The target is VapC from a bacterium of the Terrabacteria group, a ribonuclease of the kind found in toxin-antitoxin systems.

Target sequence: MTIVVDASFVVAALVDSGPVGTWADRTLESDDLAAPHLMPVEAANILRRAAQSGQITGDAASLVHADLLALSVVYFSYEPFGTRVWELRDNVTCYDAWYVALAEYLDTSMATLDRKLTKASGVRCSFLTPPKED

The binder is a 120-residue nanobody, numbered sequentially along its chain rather than by an antibody scheme.

Starting nanobody: QVQLQESGGGLVQAGGSLRLSCAASGRTISDLPVAWFRQTPGKEREFVAAIAGARDITLYADSVKGRLTISRGNAKNTVSLQMNVLKPDDTAVYYCAALERRGGLRTIYWGQGTQVTVSS

This is the structural model for those sequences.
Amino acid sequence: MTIVVDASFVVAALVDSGPVGTWADRTLESDDLAAPHLMPVEAANILRRAAQSGQITGDAASLVHADLLALSVVYFSYEPFGTRVWELRDNVTCYDAWYVALAEYLDTSMATLDRKLTKASGVRCSFLTPPKED
Amino acid sequence: QVQLQESGGGLVQAGGSLRLSCAASGRTISDLPVAWFRQTPGKEREFVAAIAGARDITLYADSVKGRLTISRGNAKNTVSLQMNVLKPDDTAVYYCAALERRGGLRTIYWGQGTQVTVSS
């Protein structure tokens, strides 16, 4: 089964040692991965900011970035999805719309940490989000 | 549990070459991202090169591109750094590091370092 993965989900899988990261890591292992070409750029920027804020060391960010580039992900260009992205522009950002359009095309789920995205109008894919903690 | 040991450092004239090696024990590292870092006295440790994934994807700092090459050894439990056209600015202690992935734990295992000195 192929799933679409966004940057926050991938970074959590690679860096976060808590429950969210453990869930994300298991999800990465159990499915084939697809993403827009944007995903590794966004993930790299998350790692950069995490290092700048001290959440991880700069050395860890460099090693995680290598790990990110080594993931087996099938990447997709924007152009085939541009019309659907534009249709969604009033409901989600075009950044998110690219991931959504890809998940719709593949008839699969988008894995994300963003629970607000799961409530957006007009979206025709399902989502995988972290289990709620009690 | 993972122990990393660097070797191959030394003194070399500018323009010369060295080959650094990083040997792992206690665990195979062929499934881990492995990187070389370097540090000069009074400065922060800086990234040099990394190798990761089953396809051995390589990354390099801009200051070393075209001069240094990272690779895995035949046994896949060593990582080498071929260093060519060395400059005095490459003088540093070189460290090998591997990023562990174990039950959601992200620990960096560091080697002890090997000195590279490039004279003018």
């Amino acid at each position: 089964m192929t799933i679409v993965v966004d940057a926050s989900f991938v970074v959590a899988a690679l860096v976060d040692s808590g429950p969210v990261g453990t869930w994300a890591d298991r999800t990465l292992e159990s499915d084939d991965l697809a993403a827009p070409h944007l995903m590794p750029v966004e993930a790299a920027n998350i790692l950069r900011r995490a290092a700048q804020s001290g959440q991880i060391t700069g050395d860890a960010a460099s090693l995680v970035h290598a790990d990110l580039l080594a993931l087996s992900v099938v990447y997709f260009s924007y152009e085939p999805f541009g019309t659907r992205v534009w249709e969604l522009r009033d409901n989600v950002t075009c950044y998110d719309a690219w991931y959504v359009a890809l998940a719709e095309y593949l008839d699969t789920s988008m894995a994300t940490l963003d629970r607000k995205l799961t409530k957006a109008s007009g979206v025709r894919c399902s989502f995988l989000t972290p289990p709620k903690e009690d | 549990q993972v122990q990393l040991q660097e070797s191959g450092g030394g003194l070399v004239q500018a323009g010369g070459s060295l080959r650094l090696s990083c040997a792992a024990s206690g665990r195979t590292i062929s499934d881990l991202p492995v990187a070389w870092f370097r540090q000069t006295p009074g400065k922060e440790r800086e990234f040099v090169a990394a190798i990761a994934g089953a396809r051995d994807i390589t990354l390099y700092a801009d200051s070393v591109k075209g001069r240094l090459t990272i690779s895995r050894g035949n046994a896949k439990n060593t990582v080498s750094l071929q260093m060519n056209v060395l400059k005095p600015d490459d003088t540093a202690v070189y460290y090998c590091a591997a990023l562990e992935r174990r039950g959601g734990l992200r620990t960096i295992y560091w080697g002890q370092g090997t000195q590279v000195t490039v004279s003018s």

The site centres on the target's helix from Asp59 to Ala70, where Leu63, Val64, Ala66 and Leu69 offer a nonpolar surface beside the acidic Asp59 and Asp67. Leu14 and Val15, on another helix, lie alongside and lead into a loop. The starting nanobody covers the site with all three CDR loops and part of its framework. Every structure and outcome here is a computed prediction, and none comes from an experiment.

Round 1 makes the mutation Arg106Lys in the binder's CDR3, where the arginine hydrogen-bonds to the backbone of the target's Leu14 and rests against Val15. The variant comes out far ahead in the prediction and becomes the running best. Lysine hydrogen-bonds to the target backbone at Ala13 and Asp16, packs along Leu14, Val15 and Asp16, and bonds to Ser17 through its own main chain. Its compact charged tip probably fits among the carbonyls at this helix end better than arginine's broad one.

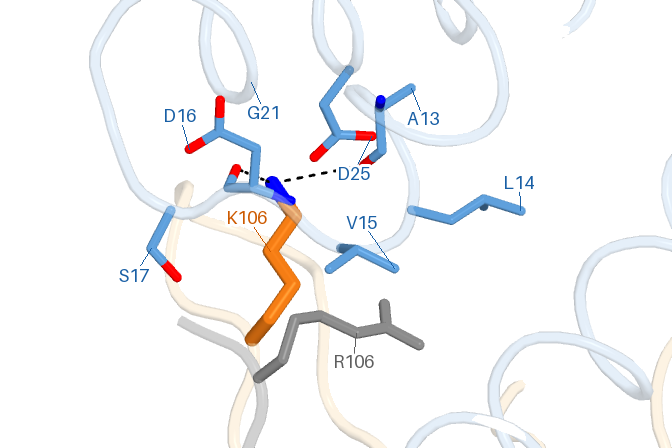
Arg106Lys, with the old side chain in gray, the new one in orange and target residues, including Ala13 through Ser17, in blue. Each close-up shows one of several predicted models, with close polar atoms joined by dashes; the description keeps to bonds found in a majority of the models.

Round 2 tries Arg101His, also in CDR3. In the running best, this arginine forms salt bridges with the target's Asp25 and Asp67 and touches Leu14. Computed binding goes down sharply. Histidine keeps no steady contact, and the binder's Lys106 loses its bond to Ser17. Shorter and mostly uncharged, histidine presumably cannot link the aspartates.

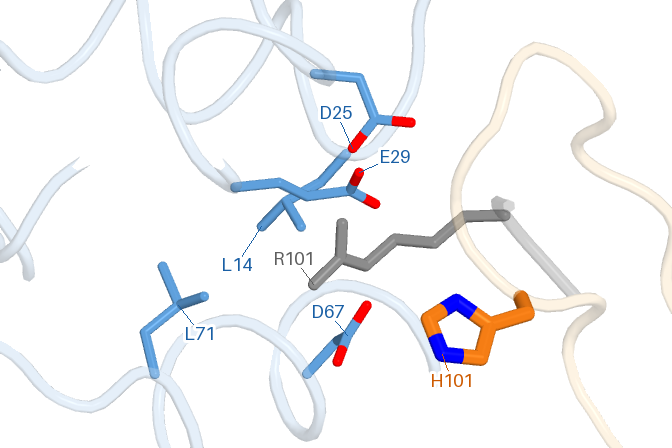
Arg101His near the target's Leu14, Asp25 and Asp67.

Leu99Asp, in round 3, replaces a CDR3 leucine that lies against the target's Leu63 and Val64. This is predicted to impair binding severely, and no reliable arrangement of the complex emerges. A likely cause is the cost of burying a negative charge on a nonpolar patch, close to the target's Asp67.

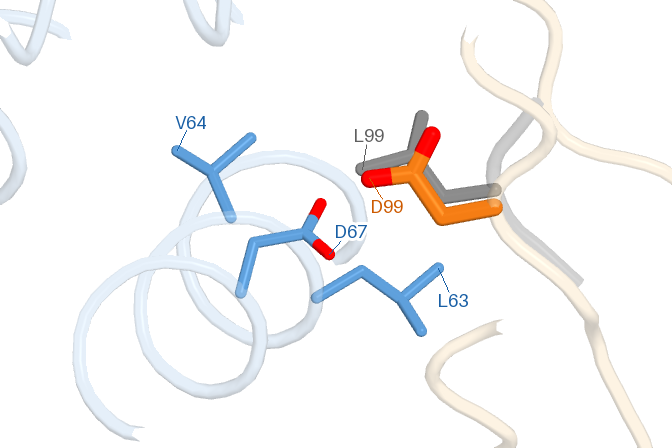
Leu99Asp with the target's Leu63, Val64 and Asp67.

Round 4 tests Ala97Arg at the base of CDR3, where the alanine only grazes the target's Leu63. The variant falls far behind in the prediction, with its placement on the target uncertain. There may simply be no room for a long side chain here.

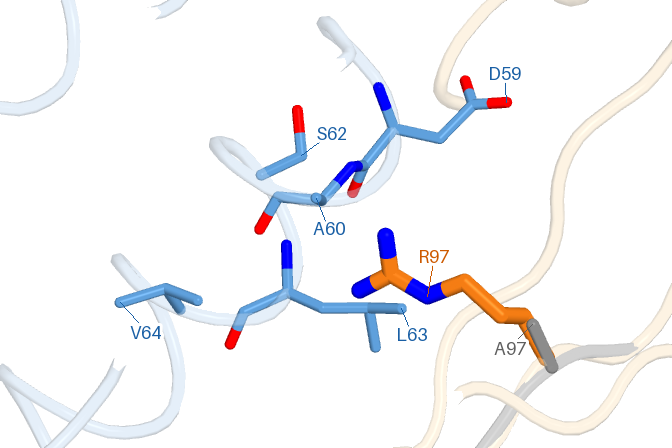
Ala97Arg laid onto the earlier design's pose, near the target's Asp59, Ala60, Ser62, Leu63 and Val64.

In round 5, Leu105Glu changes a CDR3 residue that just brushes the target's Ser17. The modelled interaction gets stronger, and the mutation joins Arg106Lys in the running best. Glutamate has equally little contact, but the binder's Leu99 now reaches Asp67, while Lys106 adds a hydrogen bond to the Gly21 backbone and packs against Asp25. The benefit seems indirect, perhaps because a polar residue at an exposed position helps the loop settle.

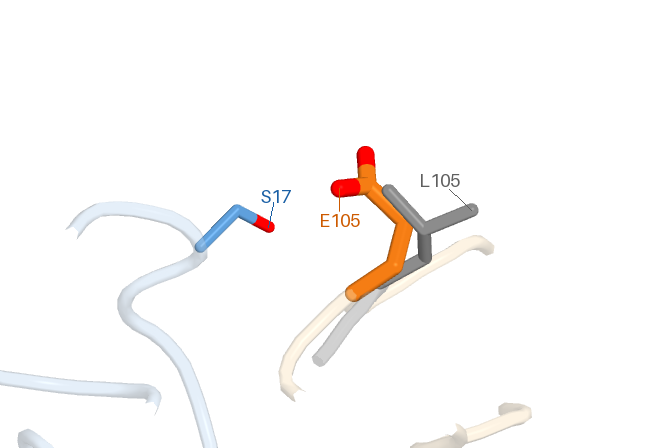
Leu105Glu beside the target's Ser17.

Round 6 brings Arg101Tyr, replacing the arginine that touches the target's Leu14 and pairs with Asp25 and Asp67. The modelled interaction gets much weaker, and the complex cannot be placed with confidence. Tyrosine, like histidine, offers a ring where the aspartates appear to need a long, positively charged side chain.

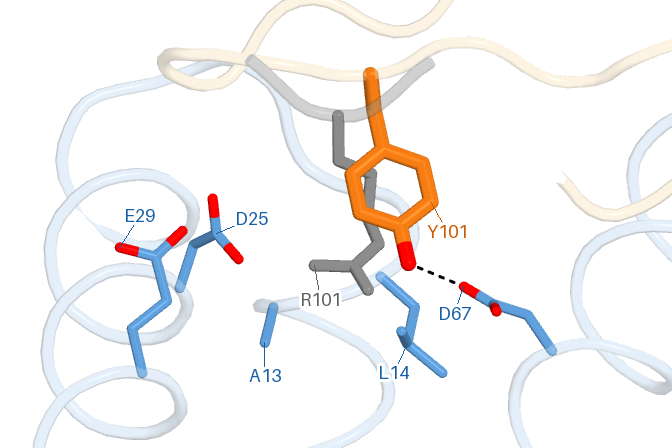
Arg101Tyr with the target's Ala13, Leu14, Asp25, Glu29 and Asp67.

Ala98Val, in round 7, enlarges a CDR3 residue that has only marginal contact with the target's Leu63. It comes out behind in the prediction. Valine makes no lasting contact, and the binder loses the links from Leu99 to Asp67 and from Lys106 to Gly21. The branched side chain may nudge the base of the loop out of position.

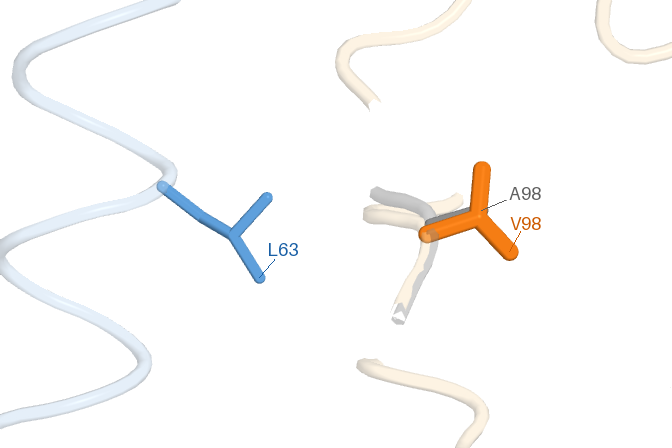
Ala98Val near the target's Leu63.

Round 8 moves to CDR2 with Gly53Leu, at a glycine that skims the target's Ala70. Computed binding drops steeply. Leucine finds no stable partner. The binder's Arg55 gains contact with Ala70 and the Leu71 backbone, but Ile57 leaves Ala70 and Lys106 stops packing on Asp25. This suggests that the loop rearranges to accommodate the side chain, at a net cost.

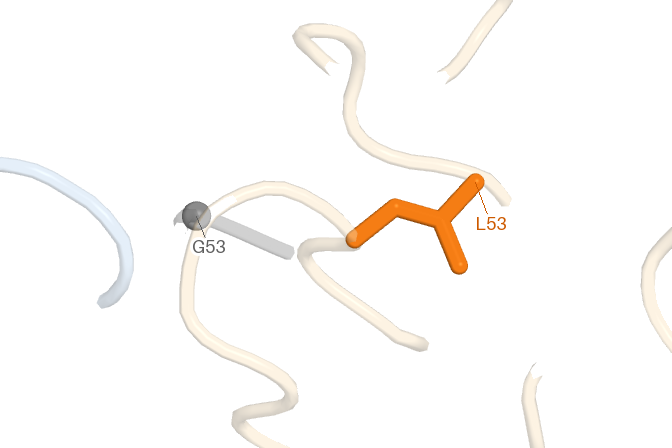
Gly53Leu, with the old binder laid onto the new pose and no target residue close enough to draw.

Round 9 makes Ile108Met in CDR3, where isoleucine sits against the target's Ala60 and Leu63. The prediction puts the variant far behind. Methionine keeps those contacts and adds Asp59, yet the binder's Leu99 loses Val64 and Asp67, and Lys106 loses Gly21. The stiffer isoleucine may brace its neighbours, a reminder to judge a mutation across the whole interface.

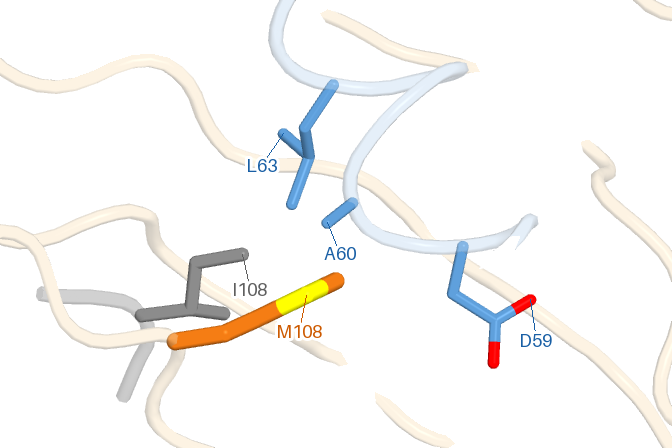
Ile108Met against the target's Asp59, Ala60 and Leu63.

In round 10, Pro33Lys alters a CDR1 proline that packs against the target's Asp67. It is predicted to impair binding greatly, leaving no trustworthy model of the complex. Lysine beside an aspartate looks attractive, but the binder's Arg101 already pairs with Asp67, and proline's compact, rigid ring may be what fits here.

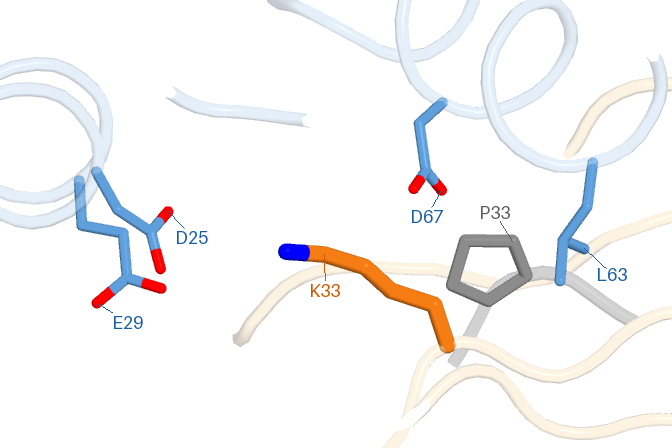
Pro33Lys with the target's Asp25, Glu29, Leu63 and Asp67.

Round 11 tries Gly104His in CDR3, where the glycine passes lightly over the target's Asp16, Ser17, Thr22 and Asp25. Computed binding goes down by a wide margin. Histidine only brushes Ser17 and Thr22. The binder's Arg102 gains a salt bridge with Glu29, among other new contacts, but Lys106 loses its bonds to Ala13 and Gly21, and Leu99 leaves Asp67. A side chain here probably displaces the loop.

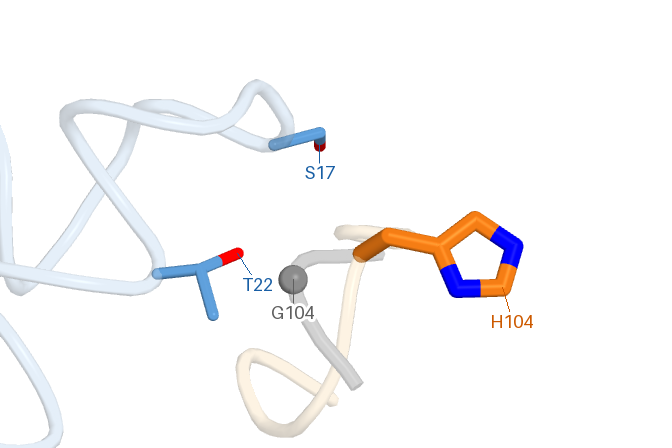
Gly104His near the target's Ser17 and Thr22, with the old binder laid onto the new pose.

Gly104Leu, in round 12, puts a nonpolar residue in place of the same lightly touching glycine. The modelled interaction gets far weaker. Leucine holds no steady contact, the Arg102 bridge to Glu29 reappears, and Lys106 and Leu99 suffer the same losses. Such similar results from unlike side chains suggest a need for glycine's small size or backbone freedom.

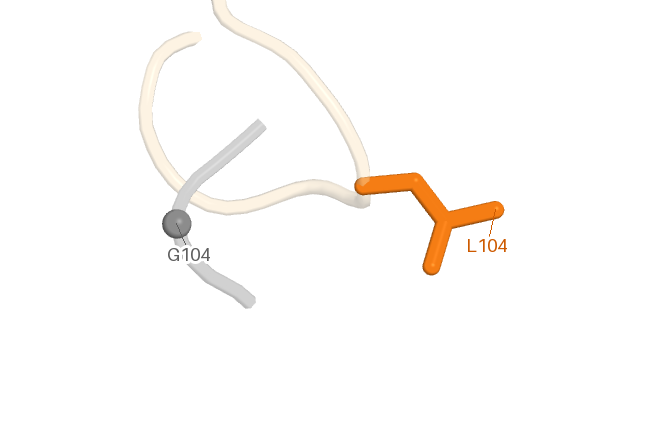
Gly104Leu, with the old binder laid onto the new pose and no target residue within drawing range.

Round 13 tests Ala97Leu, at the alanine on the fringe of the target's Leu63. This variant comes out far behind in the prediction and has no dependable pose. Since a nonpolar replacement fares like arginine, bulk is a likelier problem than charge.

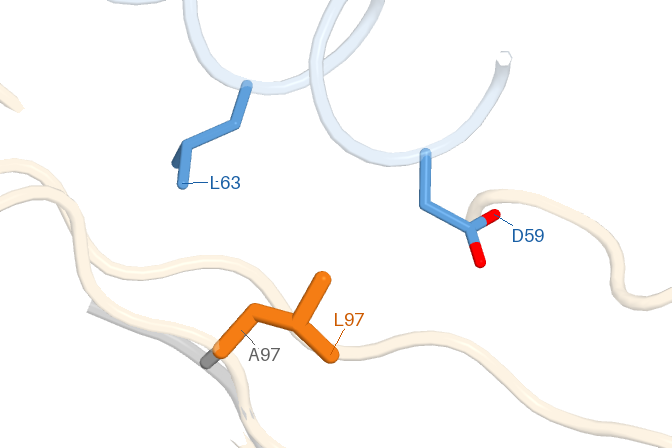
Ala97Leu near the target's Asp59 and Leu63.

In round 14, Leu99Ser replaces the leucine that now touches the target's Leu63, Val64 and Asp67. Computed binding falls heavily, and the nanobody's position is again uncertain. Serine is neutral, so charge is probably not the whole explanation for the aspartate result. Both short, polar residues would leave the nonpolar patch poorly covered.

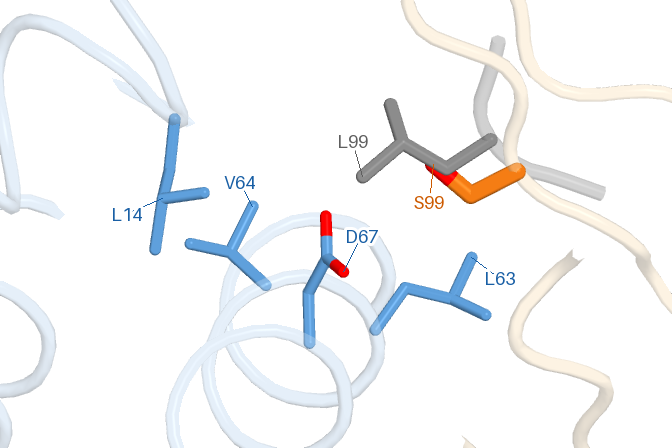
Leu99Ser with the target's Leu14, Leu63, Val64 and Asp67.

Round 15 makes Gly103Tyr, at a CDR3 glycine in faint contact with the target's Thr22. The mutation is predicted to impair binding substantially. Tyrosine settles on nothing, while the binder's Lys106 loses its bonds to Ser17 and Gly21, and Leu99 loses Asp67. This glycine, too, may let the loop turn in a way that seats Lys106.

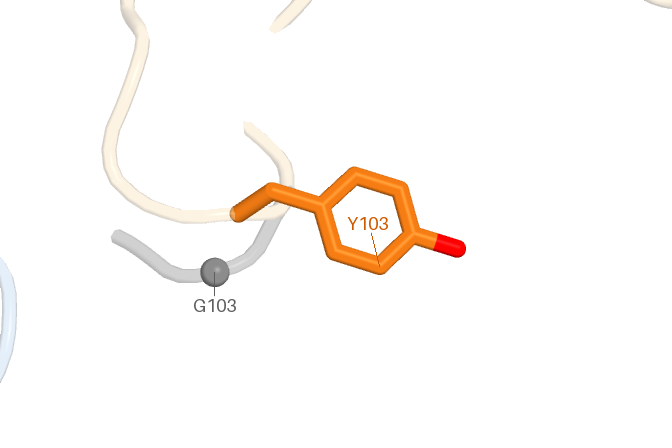
Gly103Tyr, with no target residue near enough to be drawn.

Round 16 tries Leu99Tyr, at the leucine lying on the target's Leu63, Val64 and Asp67. The variant comes out ahead in the prediction and becomes the running best. Tyrosine gives up Asp67 but keeps Leu63 and Val64, and it hydrogen-bonds to the Leu14 backbone. The binder's Arg101 now packs against Asp25 in place of Lys106. The ring probably supplies the cover that aspartate and serine could not, while its hydroxyl reaches the neighbouring helix.

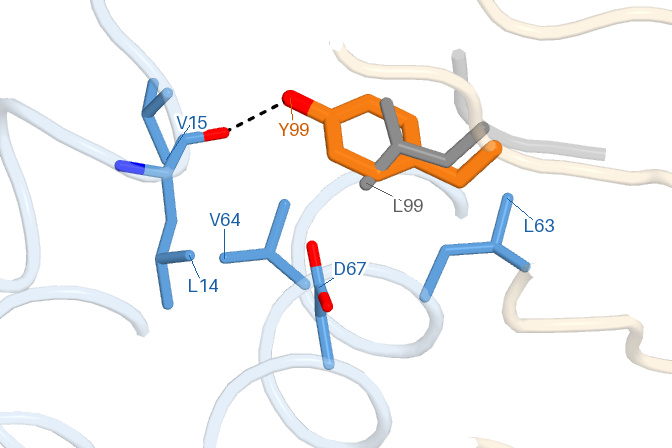
Leu99Tyr with the target's Leu14, Val15, Leu63, Val64 and Asp67.

The best design overall carries Leu99Tyr, Leu105Glu and Arg106Lys. It is predicted to bind far better than the starting nanobody, with a confidently modelled interface.

Final nanobody: QVQLQESGGGLVQAGGSLRLSCAASGRTISDLPVAWFRQTPGKEREFVAAIAGARDITLYADSVKGRLTISRGNAKNTVSLQMNVLKPDDTAVYYCAAYERRGGEKTIYWGQGTQVTVSS

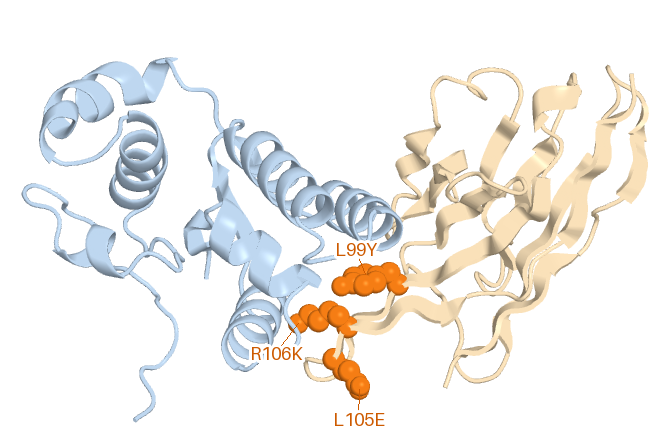
The whole final complex, with the target in pale blue, the binder in pale orange and the side chains at Tyr99, Glu105 and Lys106 as orange spheres.

For this target, the predictions favor a binder that covers the nonpolar helix face and brings well-placed positive charges to its edges. Position 99 calls for a large hydrophobic side chain over the target's Leu63 and Val64, with tyrosine the best of those tried. Arginine at 101 links Asp25 and Asp67, and lysine at 106 engages the backbone from Ala13 to Gly21 and forms a salt bridge with Asp25. Isoleucine is preferred to methionine at 108, proline to lysine at 33, and glutamate to leucine at the peripheral 105.

The binder's Ala35, Phe37, Phe47, Ala52, Ile57, Leu59 and Trp110 also pack along the main helix, and Arg45 pairs with the target's Asp59, though none of these was varied. The predictions argue against short polar residues at 99, rings in place of Arg101, and added bulk at Ala97, Ala98, Gly53, Gly103 or Gly104. Those small residues hardly touch the target, but they appear to let the loops put the important side chains in place.